A lysine on a β-strand of the target, a DUF600 family protein from Gammaproteobacteria, lay where a helix, a loop and a strand of a 75-residue minibinder met.

Target sequence: MNVDDIYNSVAQNMLVNIGRQEWSKAVIEVEYYGDDALKMKGGFHQKNTDFTSFKFRNFDRKIVNDFQQLHEITTENDSNKWNRAVFYLKPTGEFNIDFSWDQELADEIEWLNDE

Starting binder sequence: MNRLVERFFRLLPPRRVHNKARRILADIDLDAASVEVSEEDVGDGLVRVTLIIYADGQFVFFSGVVDEEDLRRRR

Modelled complex:
Amino acid sequence: MNVDDIYNSVAQNMLVNIGRQEWSKAVIEVEYYGDDALKMKGGFHQKNTDFTSFKFRNFDRKIVNDFQQLHEITTENDSNKWNRAVFYLKPTGEFNIDFSWDQELADEIEWLNDE
Amino acid sequence: MNRLVERFFRLLPPRRVHNKARRILADIDLDAASVEVSEEDVGDGLVRVTLIIYADGQFVFFSGVVDEEDLRRRR
Repeated sequence: MNVDDIYNSVAQNMLVNIGRQEWSKAVIEVEYYGDDALKMKGGFHQKNTDFTSFKFRNFDRKIVNDFQQLHEITTENDSNKWNRAVFYLKPTGEFNIDFSWDQELADEIEWLNDE
Repeated sequence: MNRLVERFFRLLPPRRVHNKARRILADIDLDAASVEVSEEDVGDGLVRVTLIIYADGQFVFFSGVVDEEDLRRRR
């Protein structure tokens, strides 16, 4: 499975949740704690700029596997580590993803394991 | 605290899973959340235990693998 297939799978989940509403931008923010834990937040902006949170209960649970596989592929070389991702989607089908490393989050998890 | 969440973490002995949970769940109202726990036989005497939490526009996933005999002992 390549990253384009993963992005399409994530986008499909988002589109199903948006349904027939008029929207301008959708987002999922991911905190990745390892293969054993992750957290997502997200929703979409309607054309009048109002924000509606996703009902994640209506998502296909494969979304977890999608981000796990994405993490494995994108960090394979150790040069591109991340523990945060933001996936953006537009009604045109255009998408973008930003990866980042939150050192404070990483330090906090390490501190909790030692304390 | 939600009893399903407490039961899930009793099944998973690694301390770091508990510490991650404390961090991840700090801003979640577990009394208002929907919680699902599942078990899946993954072969070789191992069981995967999964916790899913839906709360306030958020989705939280935890998972761990435990020995089937240890799982029976901890129930």

This lysine, Lys39, touched binder Ile24 and Val60 and formed a salt bridge with binder Asp27. The binder's third strand paired with the target backbone at Asp36, Leu38 and Met40, while its second helix lay against target Tyr33 and Leu112. All structures and changes in binding were computed, and none was measured experimentally. Each variant was compared with the parent sequence, meaning the best design up to that point.

## Variant 1: Lys20Met and Phe59Leu

Lys20Met with Phe59Leu ranked level with the parent sequence. On the second helix, methionine gave up the salt bridge to target Asp36 and the hydrogen bond to Tyr33, but packed against Tyr33 and Leu112. On the third strand, leucine lost target Leu38 while retaining Met40, Phe56 and Val64.

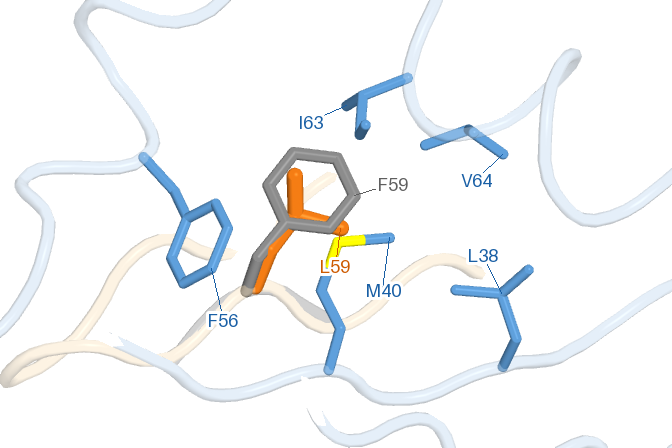
Phe59Leu is shown with the old side chain gray, the new one orange, and target residues including Leu38, Met40, Phe56 and Val64 blue. Each close-up shows one of several predicted models, with close polar atoms joined by dashes; the discussion ignores those that don't recur across predictions.

## Variant 2: Phe61Tyr

Phe61Tyr left the ranking essentially unchanged. This third-strand ring lost contact with target Ala37 but still met Asp36, Leu38 and Val64, so the added hydroxyl apparently offered little.

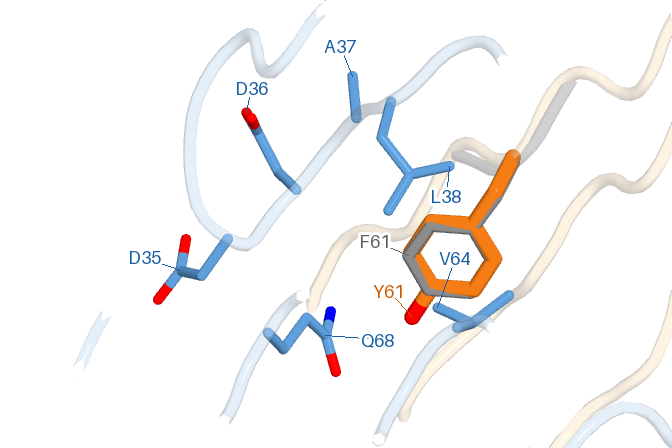
Phe61Tyr is shown beside target Asp36, Ala37, Leu38 and Val64.

## Variant 3: Phe62Val

Phe62Val gave a better predicted binder and was carried forward. Both side chains packed against target Ala37, and neighboring binder Phe61 lost its own contact there, so the contacts did not explain the gain. Valine's β-branched shape favors extended backbones and may have suited the third strand.

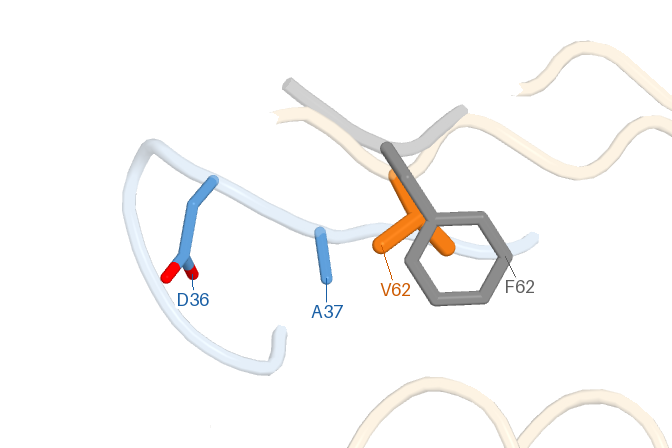
Phe62Val is shown with target Asp36 and Ala37.

## Variant 4: Phe59Leu and Phe61Tyr

Combining Phe59Leu and Phe61Tyr made no appreciable difference against the new parent sequence. Leucine again lost target Leu38, while tyrosine preserved the packing of the ring it replaced. Their backbone hydrogen bonds to target Met40 and Leu38 persisted, probably keeping the strand in register.

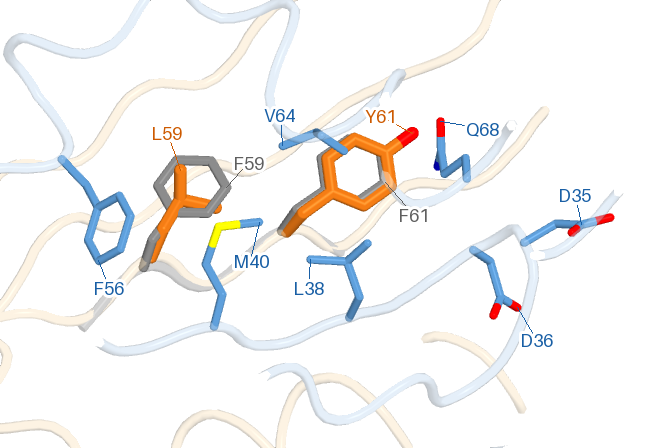
Phe59Leu and Phe61Tyr are shown among target Asp36, Leu38, Met40, Phe56 and Val64.

## Variant 5: Ile24Leu and Ile53Val

The variant carrying Ile24Leu and Ile53Val ranked higher and became the parent sequence. On the second helix, leucine kept isoleucine's contacts with target Tyr33 and Lys39 but not Ala37. Nearby, binder Lys20 gained contacts with target Leu112 and Asn113, and binder Arg16 gained a backbone hydrogen bond to target Glu115. Position 53, on the second strand, had no lasting target contact before or after. The helix may have settled more favorably, but neither substitution was tested alone.

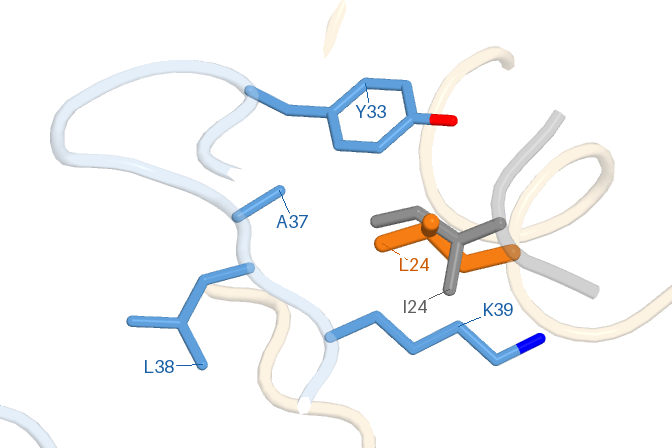
Ile24Leu is shown near target Tyr33, Ala37, Leu38 and Lys39.

## Variant 6: Arg23Glu

With Arg23Glu, the design was neither a better nor a poorer predicted binder. This helix position exchanged a salt bridge to target Glu108 for a close approach of like charges. It still packed against target Glu108 and Leu112 and added Tyr33, suggesting that the salt bridge was dispensable.

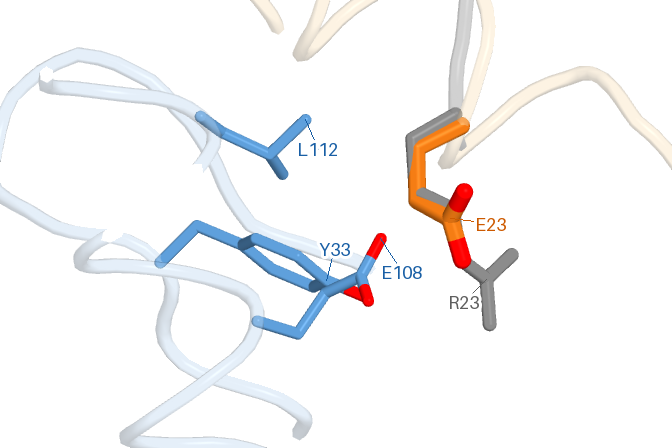
Arg23Glu is shown facing target Tyr33, Glu108 and Leu112.

## Variant 7: Tyr54Asp

Tyr54Asp ranked alongside the parent sequence. The second-strand tyrosine had rested against target Phe56 and Arg57 and hydrogen-bonded to Arg61. Aspartate kept that packing and bonded instead to the backbone of target Phe56 and Arg57, perhaps an even trade.

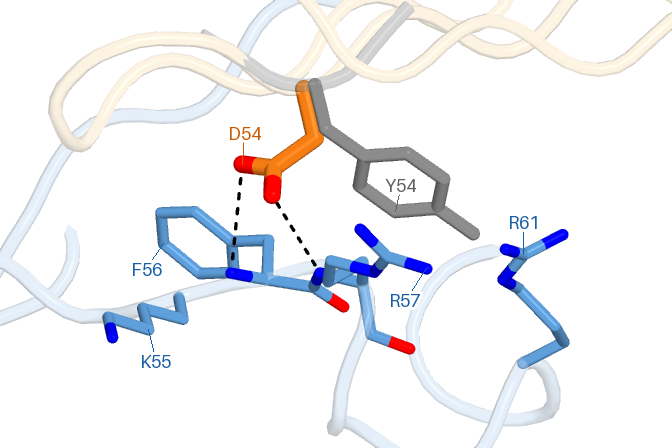
Tyr54Asp is shown with target Lys55, Phe56, Arg57 and Arg61.

## Variant 8: Asp56Thr and Phe61Ile

The ranking held steady with Asp56Thr and Phe61Ile. Binder loop position 56 only grazed target Ser53 in either form. Isoleucine at 61 lost target Asp36 and Ala37 but retained Leu38, Val64 and the strand pairing, so an aromatic ring seemed unnecessary there.

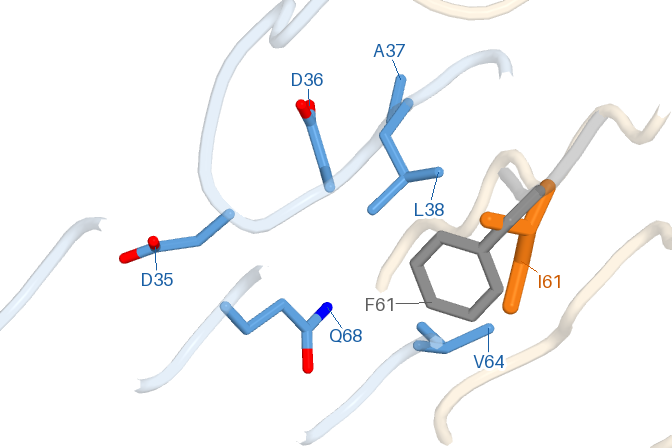
Phe61Ile is shown beside target Asp36, Ala37, Leu38 and Val64.

## Variant 9: Phe59Leu

Phe59Leu on its own yielded a comparable predicted binder. The smaller side chain no longer reached target Leu38, but apparently covered enough of the hydrophobic patch formed by Met40, Phe56 and Val64.

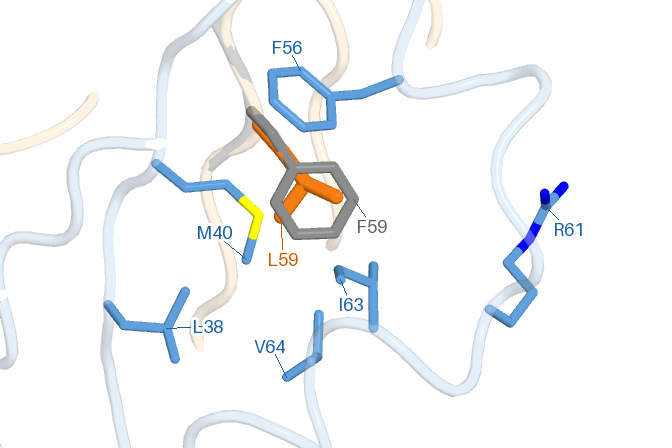
Phe59Leu is shown among target Leu38, Met40, Phe56 and Val64.

## Variant 10: Arg15His and Lys20Leu

Together, Arg15His and Lys20Leu ranked about the same as the parent sequence. Histidine largely withdrew from target Glu115, which the loop arginine had contacted. Leucine kept packing against target Tyr33 and Ala37 but lost lysine's polar bonds to Tyr33, Asp36 and Asn113. Binder Arg16 took up hydrogen bonds to target Tyr33 and Asn113, possibly compensating.

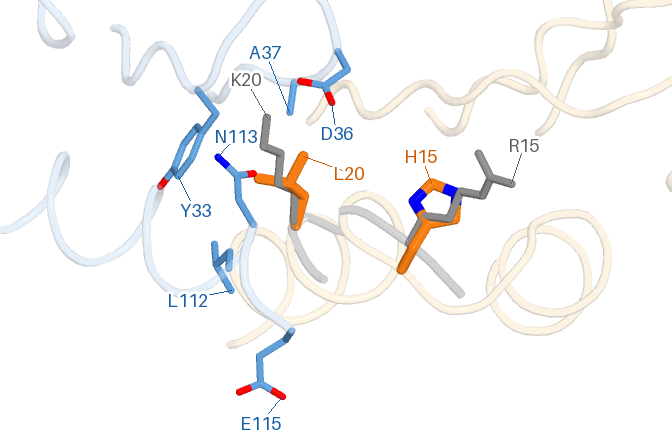
Lys20Leu and Arg15His are shown with target Tyr33, Asp36, Ala37, Asn113 and Glu115.

## Variant 11: Asn19Lys

Asn19Lys had no clear effect on rank. On the second helix, asparagine had touched only target Leu112. The longer lysine also packed against target Trp111 and hydrogen-bonded to the backbone of Trp111 and Asp114. Such bonds compete with water, which may explain their small net value.

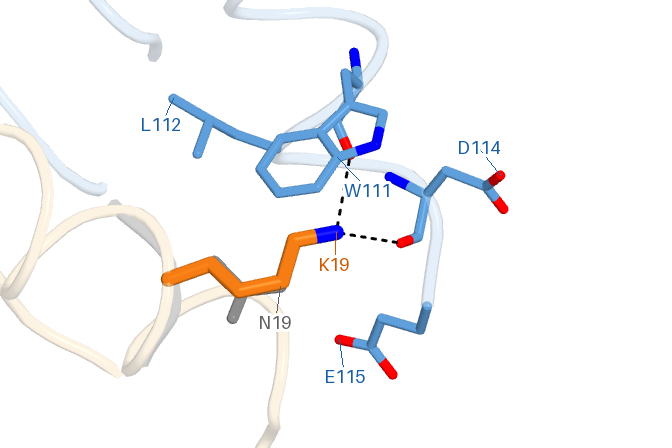
Asn19Lys is shown near target Trp111, Leu112, Asp114 and Glu115.

## Variant 12: Leu24Arg and Phe61Tyr

Leu24Arg with Phe61Tyr produced a poorer predicted binder and was not kept. Arginine formed a salt bridge with target Glu31, but lost leucine's packing against Tyr33 and brought positive charge close to Lys39 and Arg84. Tyrosine at 61 lost only target Ala37. Because Phe61Tyr had been neutral in earlier backgrounds, the arginine was the likelier cause, although it was not tested alone.

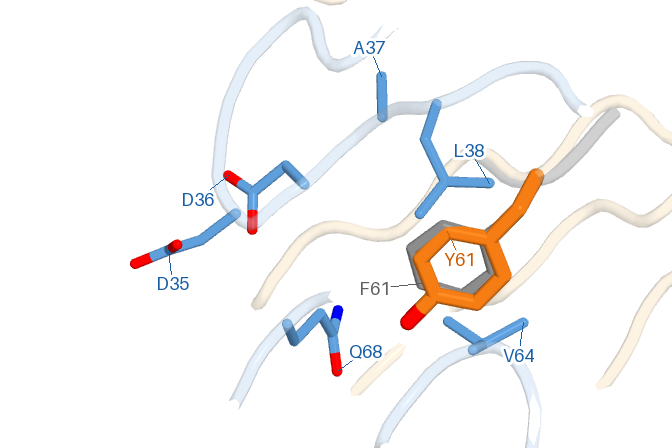
Phe61Tyr is shown with target Asp36, Ala37, Leu38 and Val64.

## Variant 13: Arg15Met and Tyr54Glu

Arg15Met and Tyr54Glu left the design on a par with the parent sequence. Methionine lost the loop residue's contact with target Glu115. Glutamate stayed against target Phe56 and Arg57, replacing tyrosine's hydrogen bond to Arg61 with a salt bridge to Arg57, a reasonable match for this basic surface.

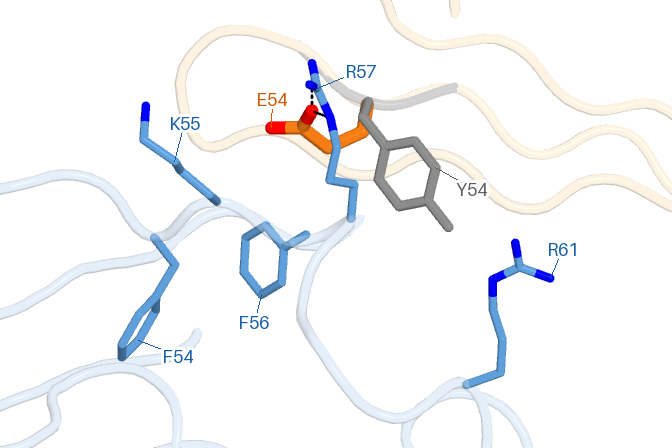
Tyr54Glu is shown beside target Lys55, Phe56, Arg57 and Arg61.

## Variant 14: Phe61Trp

Phe61Trp ranked neither higher nor lower. The larger ring kept phenylalanine's contacts and extended to target Asp35. The site seemed to have room for extra bulk without rewarding it.

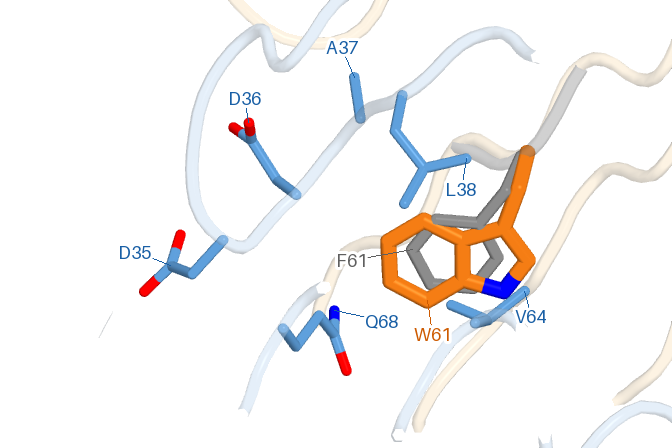
Phe61Trp is shown among target Asp35, Asp36, Ala37, Leu38 and Val64.

## Variant 15: Val17Arg and Arg23Tyr

The second-helix pair Val17Arg and Arg23Tyr ranked lower, and the parent sequence was retained. Valine had brushed target Asp36, whereas arginine at 17 found no stable partner on the target. Tyrosine at 23 packed against target Tyr33, Glu108 and Leu112 without the former salt bridge. Arg23Glu had lost that bridge with no penalty, so tyrosine's bulk or a disturbance from the new arginine was a more plausible cause. The two could not be separated.

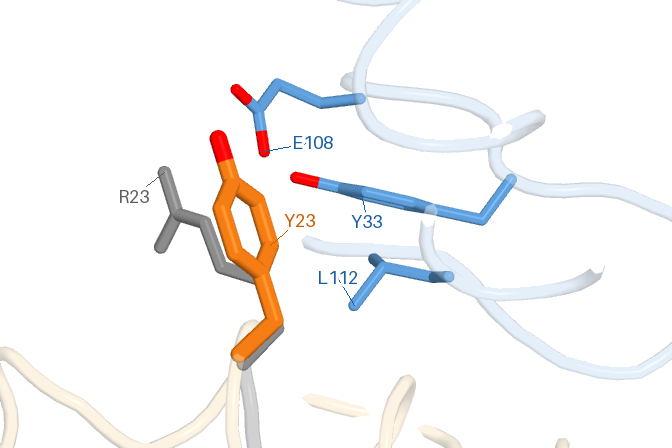
Arg23Tyr is shown facing target Tyr33, Glu108 and Leu112.

## Variant 16: Arg16His and Phe61Asn

Arg16His with Phe61Asn gave a similar predicted binder to the parent sequence. On the second helix, histidine kept target Asn113 but lost Glu115. Asparagine at 61 lost target Asp36 and Ala37, yet even this small polar residue preserved the backbone bond to Leu38 and the packing against Leu38 and Val64.

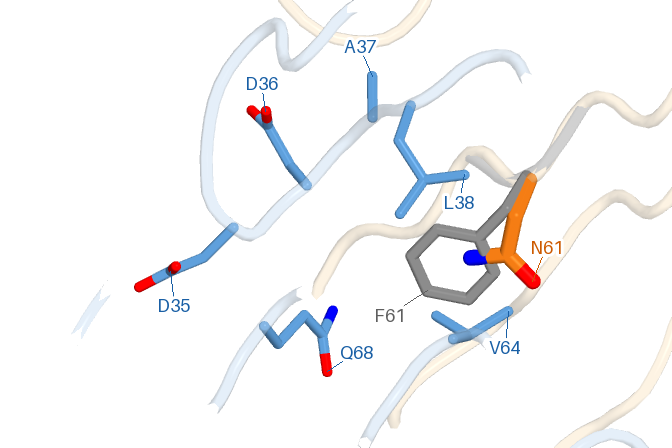
Phe61Asn is shown near target Asp36, Ala37, Leu38 and Val64.

## What the predictions favored

The best design was variant 5, which carried Ile24Leu, Ile53Val and Phe62Val and was a far better predicted binder than the starting sequence.

Final binder sequence: MNRLVERFFRLLPPRRVHNKARRLLADIDLDAASVEVSEEDVGDGLVRVTLIVYADGQFVFVSGVVDEEDLRRRR

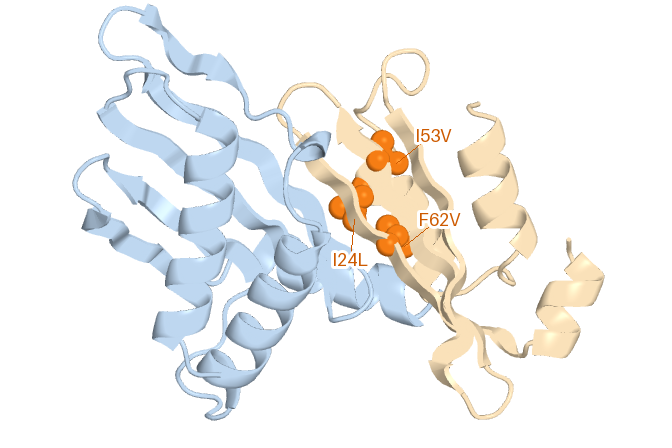
The final complex is shown with the target pale blue, the binder pale orange, and the side chains that differ from the start as orange spheres.

The predictions favored a binder strand paired through the backbone at positions 59, 61 and 63 with target Met40, Leu38 and Asp36. Position 59 accepted either phenylalanine or leucine against the hydrophobic patch, and position 61 tolerated aromatic, branched and small polar side chains. At position 62, valine was preferred to phenylalanine.

On the binder helix, the favored residue beside target Tyr33 and Lys39 was leucine at 24, accompanied by valine at 53 on the second strand. Binder Asp27 and Glu36 supplied acidic partners for target Lys39 and for Arg57 and Arg61, respectively, though neither was varied. Binder position 54 accepted tyrosine or an acid, and positions 15, 16, 19 and 20 tolerated the replacements tried. The predictions argued against arginine at 24, near the target's positive charges, and against combining arginine at 17 with tyrosine at 23, with both cautions resting on paired substitutions.